# Fitting a nanobody to a charged helical surface

How does a binder cover a surface that mixes charged and nonpolar groups? Burying a hydrocarbon side chain is usually favorable, but taking water away from a charge is costly unless a partner replaces it. Our target, a putative iron-only hydrogenase system regulator from Bacillota, poses this problem on a largely helical site.

Target sequence: MEDEKRLGIVGIFVEDLEQADGVNDVIHESSSIVVARMGIPYKEREVSVISLLVDGTADEINALTGSLGRIPSVSVKSMLRKDK

Starting nanobody: QVQLVESGGALVQPGGSLRLSCAASGFTGEIILDRWYRQAPGKEREWVAGIRVAGDSTSYEDSVEGRFTISRDDARNTVYLQMNSLKPEDTAVYYCTKLILLDSINKAKKYWGQGTQVTVSS

Predicted starting complex, target first:
Amino acid sequence: MEDEKRLGIVGIFVEDLEQADGVNDVIHESSSIVVARMGIPYKEREVSVISLLVDGTADEINALTGSLGRIPSVSVKSMLRKDK
Amino acid sequence: QVQLVESGGALVQPGGSLRLSCAASGFTGEIILDRWYRQAPGKEREWVAGIRVAGDSTSYEDSVEGRFTISRDDARNTVYLQMNSLKPEDTAVYYCTKLILLDSINKAKKYWGQGTQVTVSS
Repeated sequence: MEDEKRLGIVGIFVEDLEQADGVNDVIHESSSIVVARMGIPYKEREVSVISLLVDGTADEINALTGSLGRIPSVSVKSMLRKDK
Repeated sequence: QVQLVESGGALVQPGGSLRLSCAASGFTGEIILDRWYRQAPGKEREWVAGIRVAGDSTSYEDSVEGRFTISRDDARNTVYLQMNSLKPEDTAVYYCTKLILLDSINKAKKYWGQGTQVTVSS
């Protein structure tokens, strides 16, 4: 009941590309909830863009986004599928 | 200046146990993530285990899951790797890494320890 899984999308912008290695490590710790990943370094705007399809509990998803949001020059937002 | 010091590596017999530790000093800030890697002779360095501060999330490489336990002591900025049921294939130099948000530069930086040798042999 408390562990109900949610399907969602997590969007990530990495403005300081020196921080990308750390971002990848943080995402890897949540690999159990990551269903798919797409990302490109967008050189024209000097930003790395990462999109994750996640399937996890709200706590698991919030732990991922919370950890990413603590990294300077990283913006992160999640959109969870409407459920119930 | 940030310093990471690993300790606890030793020679042990198969089936034995070791506890590795990795302490960080020389900074003001927050540790976001601790990880252990290992590199066996003639092989590429491989990830072993990780612990993320938010959510107390832990993760393990398949070959060590159930035998190794990662933990941390926030007060001492120290991460541990408890290694049980050791096998000859666990022989490697073990490295810790820490992703640290440094207050002085408002940046997260990844630091590596110097490595500690673990040898599992009869």

Numbering is sequential along each chain and follows no antibody scheme. All structures and outcomes here are predictions, with no measurements behind them.

Initially, binder Arg35 forms salt bridges with target Asp25 and Glu29, and binder Glu30, Lys107 and Lys110 pair with other charges. Binder Leu33 lies against target Val26, while the nanobody's CDR3 loop covers target Gly22, Ile71 and Pro72. Each round starts from the best design so far and is compared with it.

## 1. E30Y and K107H

With E30Y and K107H, the design ranks far lower. Binder Glu30, in CDR1, normally pairs with target Arg70, and binder Lys107, in CDR3, with target Asp16. Largely neutral replacements would give up these salt bridges, but the variant cannot be placed reliably, and neither change can be blamed alone.

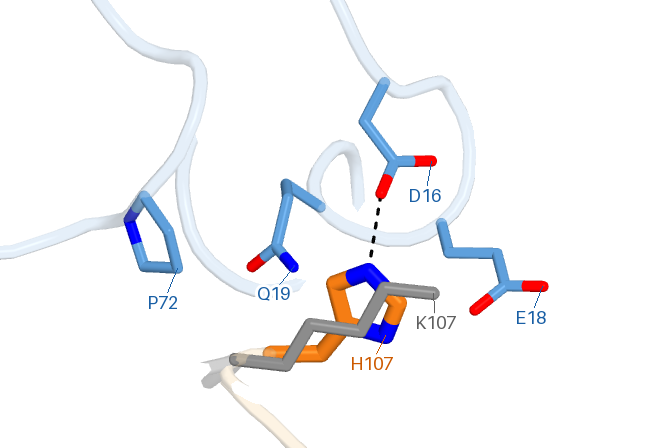
K107H near target Asp16, Glu18, Gln19 and Pro72, with the old side chain gray, the new one orange and target residues blue. Dashes in these pictures mark polar contacts in a single prediction; some don't hold up in repeat predictions, and the text doesn't count them.

## 2. R52E

R52E is predicted to be very harmful. In CDR2, binder Arg52 hydrogen-bonds to the target's Val26 backbone and Ser30, and rests against its Glu29, Ala63 and Ser67. The variant's binding geometry is uncertain, but a carboxylate here would plausibly be repelled by target Glu29.

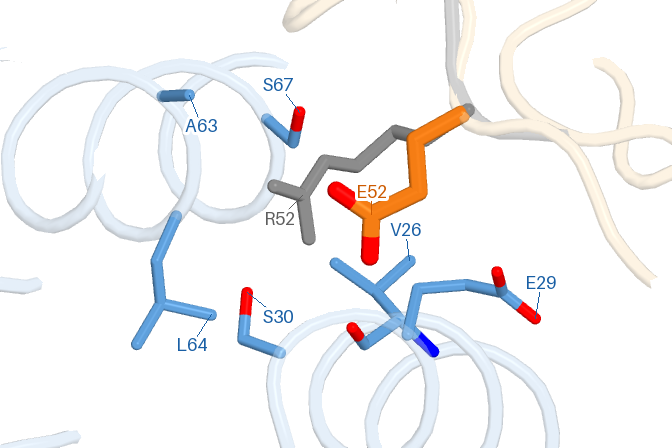
R52E laid onto the earlier design's pose, among target Val26, Glu29, Ser30 and Ala63.

## 3. A54W

The modelled interaction gets much weaker with A54W. Binder Ala54, in CDR2, only grazes target Ala63 and Ser67. No dependable arrangement emerges with tryptophan, whose rigid double ring is probably too large for the space beside this helix.

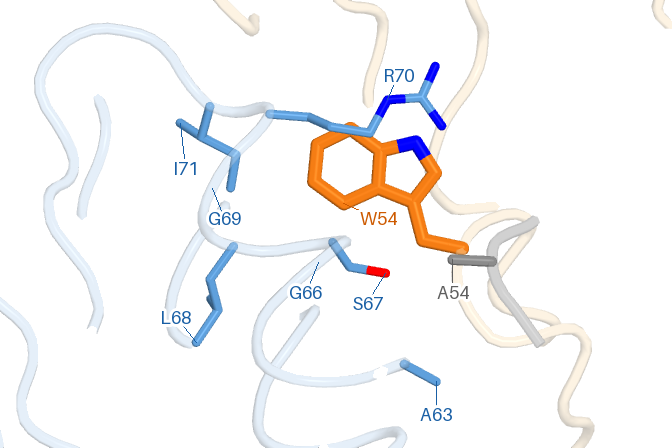
A54W superimposed on the earlier design's pose, beside target Ala63, Gly66, Ser67 and Arg70.

## 4. A54V

The modelled interaction gets stronger with A54V. Where alanine makes only glancing contact, binder Val54 sits against target Ala63, Gly66 and Arg70, and binder Ile32 now also meets that arginine. Alanine and glycine leave a shallow patch on the target helix, which a compact branched side chain seems to fill. A54V is carried forward.

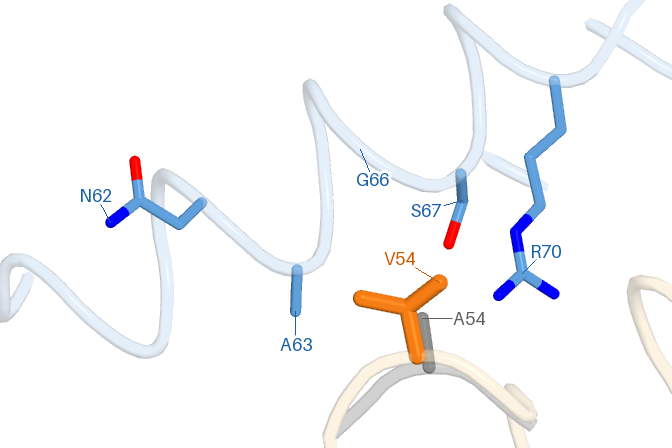
A54V beside target Ala63, Gly66, Ser67 and Arg70.

## 5. L33I

L33I ranks lower. Binder Leu33, in CDR1, touches target Asp25, Val26 and Glu29, whereas isoleucine misses the valine. Binder Ile32 also leaves target Arg70, although binder Arg52 gains a hydrogen bond to target Ser67. Leucine and isoleucine are isomers, so branching closer to the backbone is the likely difficulty.

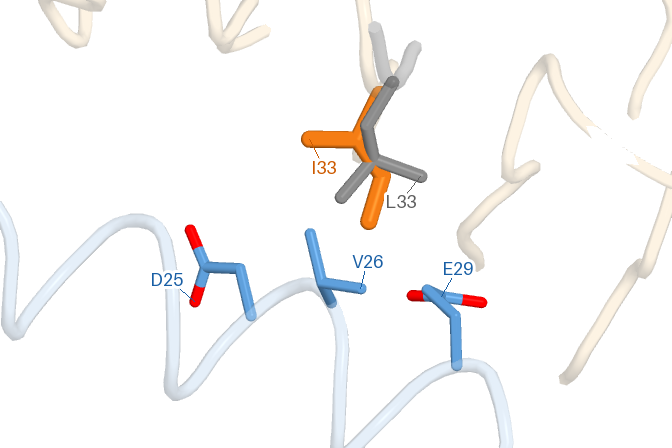
L33I with target Asp25, Val26 and Glu29.

## 6. G50A

G50A makes the modelled interaction much weaker. Binder Gly50, in CDR2, lies just within reach of target Glu29, and the alanine variant has no trustworthy placement. There may be no room for even a methyl group, or the backbone may need glycine's flexibility.

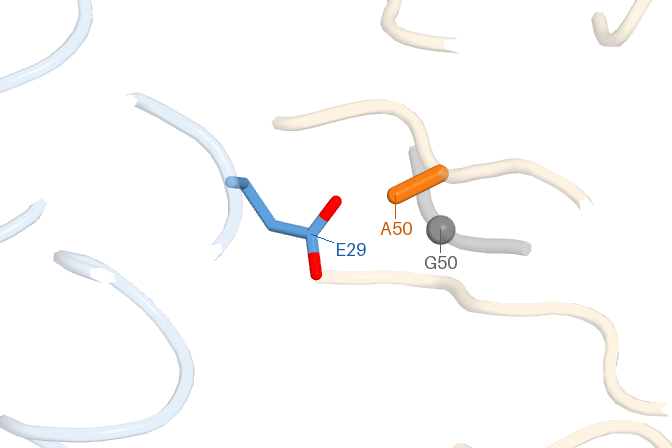
G50A near target Glu29.

## 7. D34E

D34E is predicted to be harmful. Neither acid at this CDR1 position makes lasting contact with the target, yet binder Ile32 loses its packing against target Arg70. The longer side chain might shift the loop, but the contacts do not establish a cause.

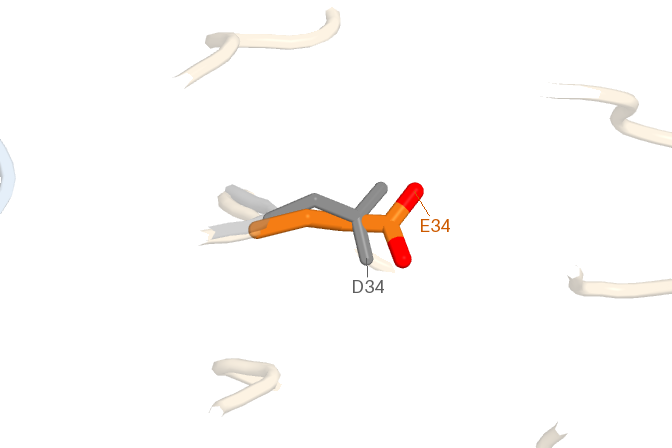
D34E, with no target residue close enough to be drawn.

## 8. S57K

The design ranks lower with S57K. Binder Ser57, in CDR2, brushes target Ala63, while lysine skims target Glu29 and Ser32 without forming a salt bridge. Binder Ile32 loses target Arg70, and binder Arg52 loses its hydrogen bond to the target's Val26 backbone. The added charge appears to gain little while unsettling other contacts.

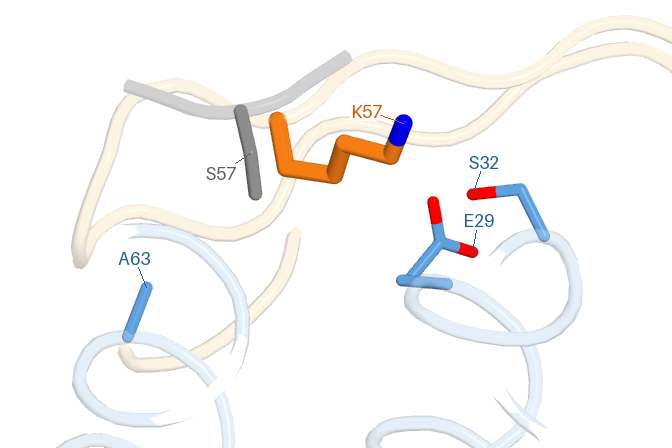
S57K near target Glu29, Ser32 and Ala63.

## 9. D56S and S57K

Together, D56S and S57K weaken the modelled interaction. Binder position 56, in CDR2, has no persistent target contact as aspartate or serine. Binder Lys57 trades serine's faint contact with target Ala63 for equally faint ones with target Glu29, Ser32 and Glu60. The losses of round 8 recur, so removing the neighboring acid does not appear to rescue the lysine.

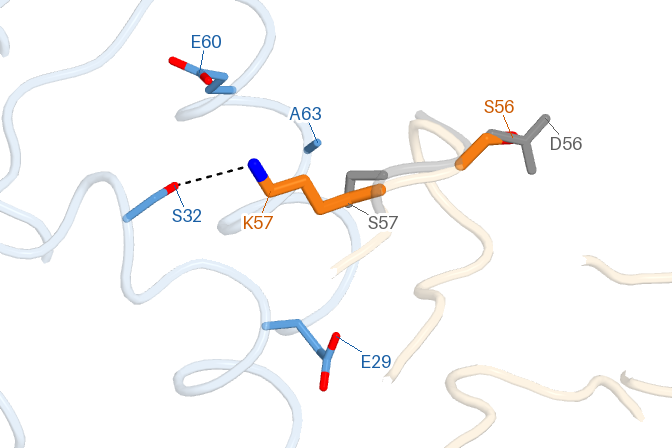
D56S and S57K near target Glu29, Ser32, Glu60 and Ala63.

## 10. R52M and A108N

The pair R52M and A108N ranks lower. Binder Met52 still lies against target Glu29 and Ala63, but lacks arginine's hydrogen bonds and its contact with target Ser67. In CDR3, binder Asn108 turns alanine's light contacts into a backbone hydrogen bond with target Gln19 and packing against target Ile71. The losses may outweigh the gains, though the two effects cannot be separated.

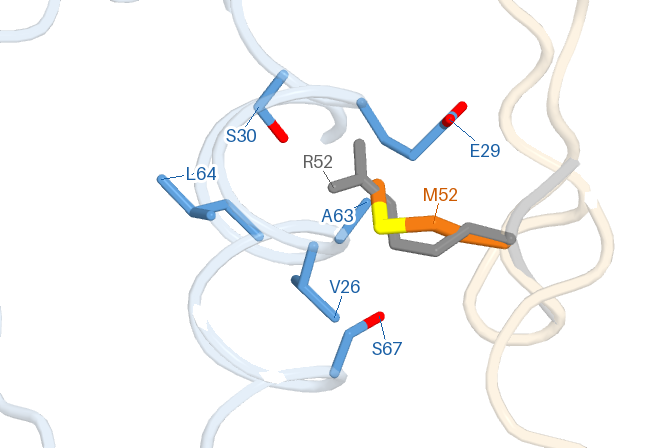
R52M among target Val26, Glu29, Ser30, Ala63 and Ser67.

## 11. G50K and V54Q

Combining G50K with V54Q is predicted to be very harmful. Lysine adds a long chain where binder Gly50 just reaches target Glu29, and glutamine puts a polar amide where binder Val54 covers target Ala63, Gly66 and Arg70. No reliable complex results. Given round 6, losing the glycine could be enough, so we learn little about glutamine.

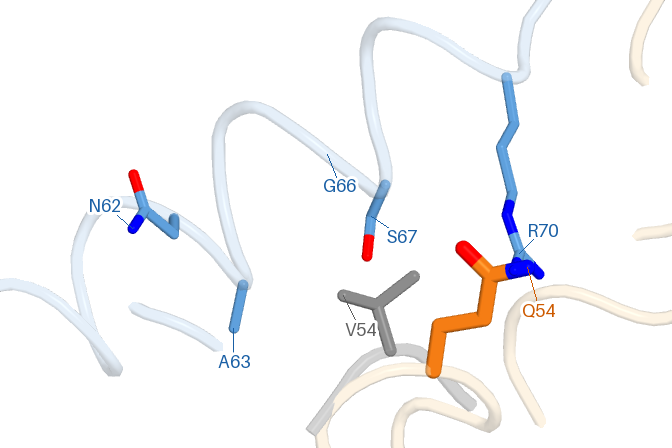
V54Q laid onto the earlier design's pose, beside target Ala63, Gly66 and Arg70.

## 12. R35N

R35N ranks far lower. Binder Arg35, in CDR1, bridges target Asp25 and Glu29 and hydrogen-bonds to target His28. Short, neutral asparagine hardly reaches the acids. The binder also loses the hydrogen bonds from its Arg52 to target Val26 and its Ser59 to target Glu29, and the salt bridge from its Lys110 to target Asp21. Such widespread losses suggest that the arginine anchors the interface.

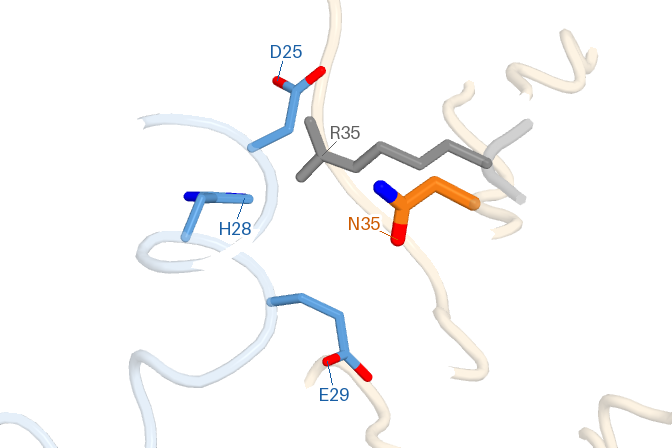
R35N facing target Asp25, His28 and Glu29.

## 13. R52Y and S59T

The modelled interaction gets weaker with R52Y and S59T. Binder Tyr52 keeps arginine's hydrogen-bond partners and adds packing against target Val26 and Leu64. Also in CDR2, binder Thr59 retains serine's hydrogen bond to target Glu29 and rests against it, while the backbone of binder Ile51 bonds to the same acid. These richer contacts do not explain the result, and either replacement could be responsible.

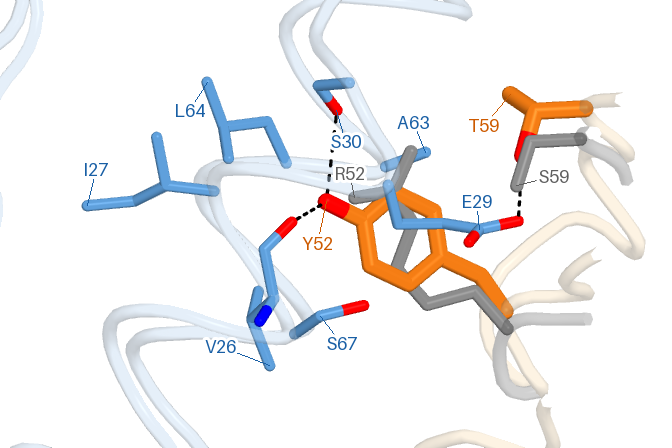
R52Y and S59T with target Val26, Glu29, Ser30, Ala63 and Leu64.

## 14. L33V

L33V is predicted to be harmful. Binder Val33 keeps target Asp25 and Val26 but no longer reaches target Glu29. Although binder Ser57 gains a hydrogen bond to that glutamate's backbone, binder Ile32 and Val54 both leave target Arg70, and binder Arg52 loses its bond to target Val26. As with isoleucine, branching next to the backbone seems a poorer fit.

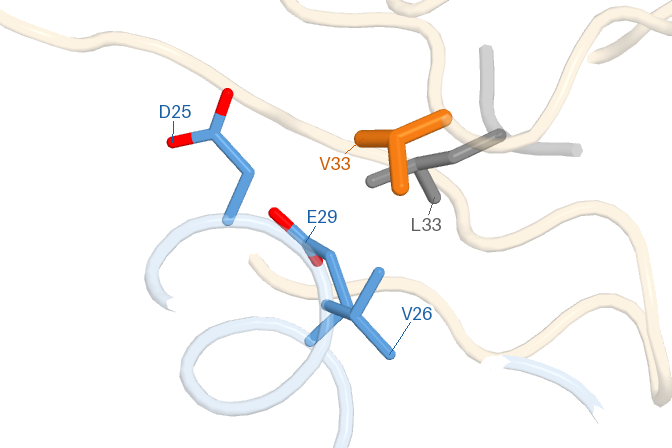
L33V with target Asp25, Val26 and Glu29.

## 15. E30Q and G50H

With E30Q and G50H, the design ranks far lower. Glutamine lacks the charge that pairs binder Glu30 with target Arg70, and histidine puts a ring in place of binder Gly50, near target Glu29. The complex is too uncertain to inspect. Replacing the glycine could account for the result, leaving the value of the salt bridge unresolved.

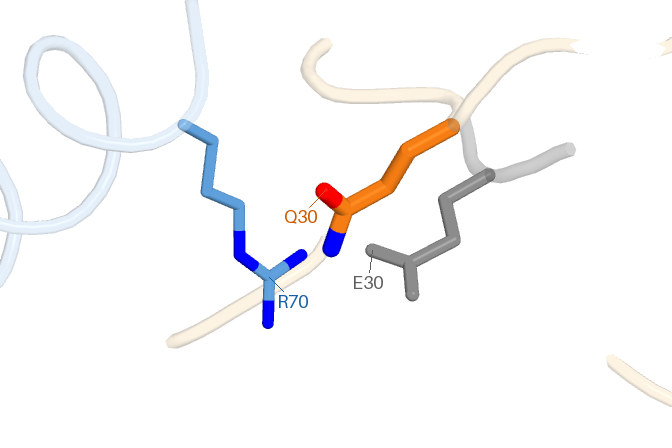
E30Q superimposed on the earlier design's pose, near target Arg70.

## 16. R52L and L101H

With R52L and L101H, the design ranks far higher. Binder Leu52 gives up arginine's hydrogen bonds and nestles against target Val26, Glu29 and Ala63. In CDR3, binder His101 lies on target Pro72, as leucine does. Elsewhere, binder Ile32 gains target Ile71, binder Arg35 adds a hydrogen bond to the target's Asp25 backbone and packing against its Glu29, and binder Leu33 loses target Val26.

Leucine may suit the partly nonpolar recess between the target helices by filling it without burying a charge. Neither replacement is tested alone, however, so the credit belongs to the pair. Both are carried forward.

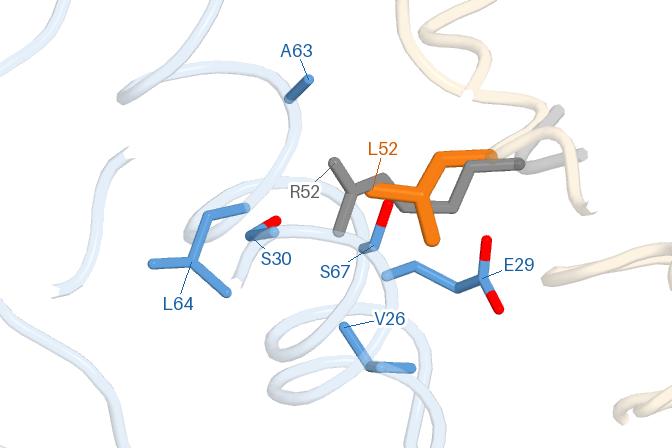
R52L among target Val26, Glu29, Ala63 and Ser67.

## 17. R35Y

R35Y makes the modelled interaction much weaker. Binder Arg35 pairs with target Asp25 and Glu29 and bonds to the aspartate's backbone, whereas the tyrosine variant finds no convincing position. A large neutral residue thus fares poorly, as a small one does, which points to a need for arginine's charge and reach.

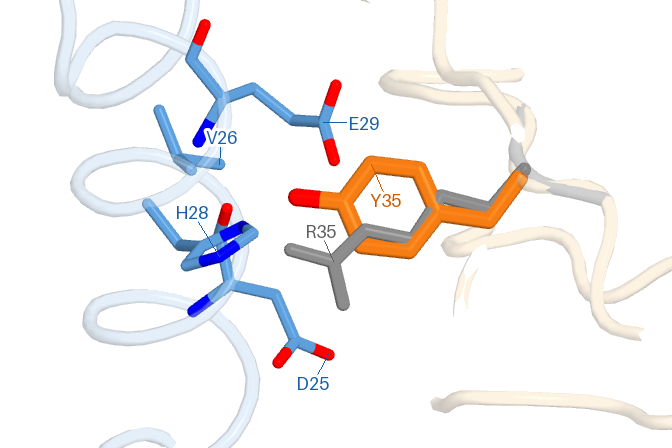
R35Y laid onto the earlier design's pose, facing target Asp25, Val26, His28 and Glu29.

## 18. V53P

V53P is predicted to be harmless, ranking about the same. Valine and proline at this CDR2 position both merely graze target Arg70, and binder Leu52 picks up contact with target Ser67. The loop apparently tolerates proline's constraint without benefiting, and the replacement is not kept.

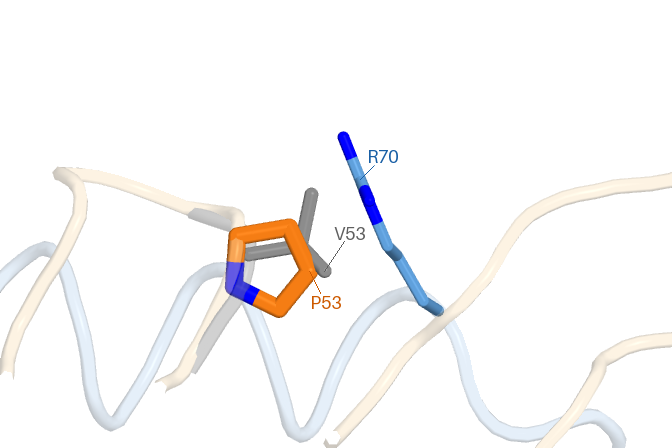
V53P near target Arg70.

## The resulting design

The best design overall carries A54V, R52L and L101H. It ranks far higher than the start, and its interface is predicted with confidence.

Final sequence: QVQLVESGGALVQPGGSLRLSCAASGFTGEIILDRWYRQAPGKEREWVAGILVVGDSTSYEDSVEGRFTISRDDARNTVYLQMNSLKPEDTAVYYCTKLIHLDSINKAKKYWGQGTQVTVSS

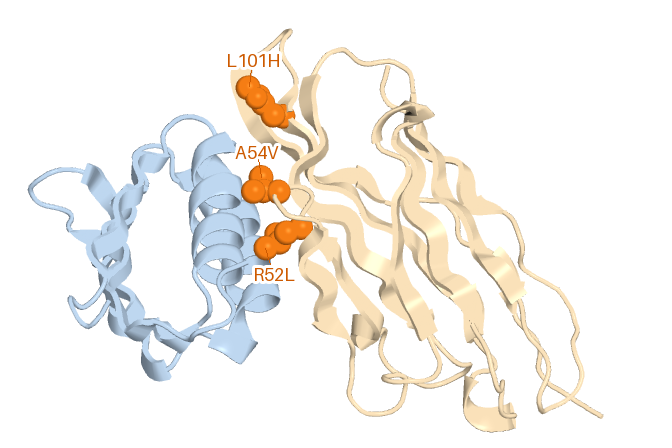
The whole final complex, with the target pale blue, the binder pale orange and side chains that differ from the start as orange spheres.

## What this target wants from a binder

The predictions favor a charged anchor beside compact nonpolar side chains. The anchor is binder Arg35, paired with target Asp25 and Glu29, while binder Trp47 and Ser59 also hydrogen-bond to that glutamate. Leucine is preferred to isoleucine or valine at binder position 33, and valine to alanine or tryptophan at 54. Binder Leu52, between the helices, is favored in combination with binder His101 on target Pro72.

Around this center, the best model keeps binder Ile32 against target Ser67, Arg70 and Ile71. It also matches charges: binder Glu30 with target Arg70, binder Lys107 with target Asp16 and Glu18, and binder Lys110 with target Asp25. The separate worth of these salt bridges is untested.

On the binder, the predictions argue against replacing Gly50, neutralizing position 35, placing an acid at 52, lengthening Asp34 or adding lysine at 57. They favor side chains that match the local shape and charge, and extra contacts alone do not ensure a stronger modelled interaction.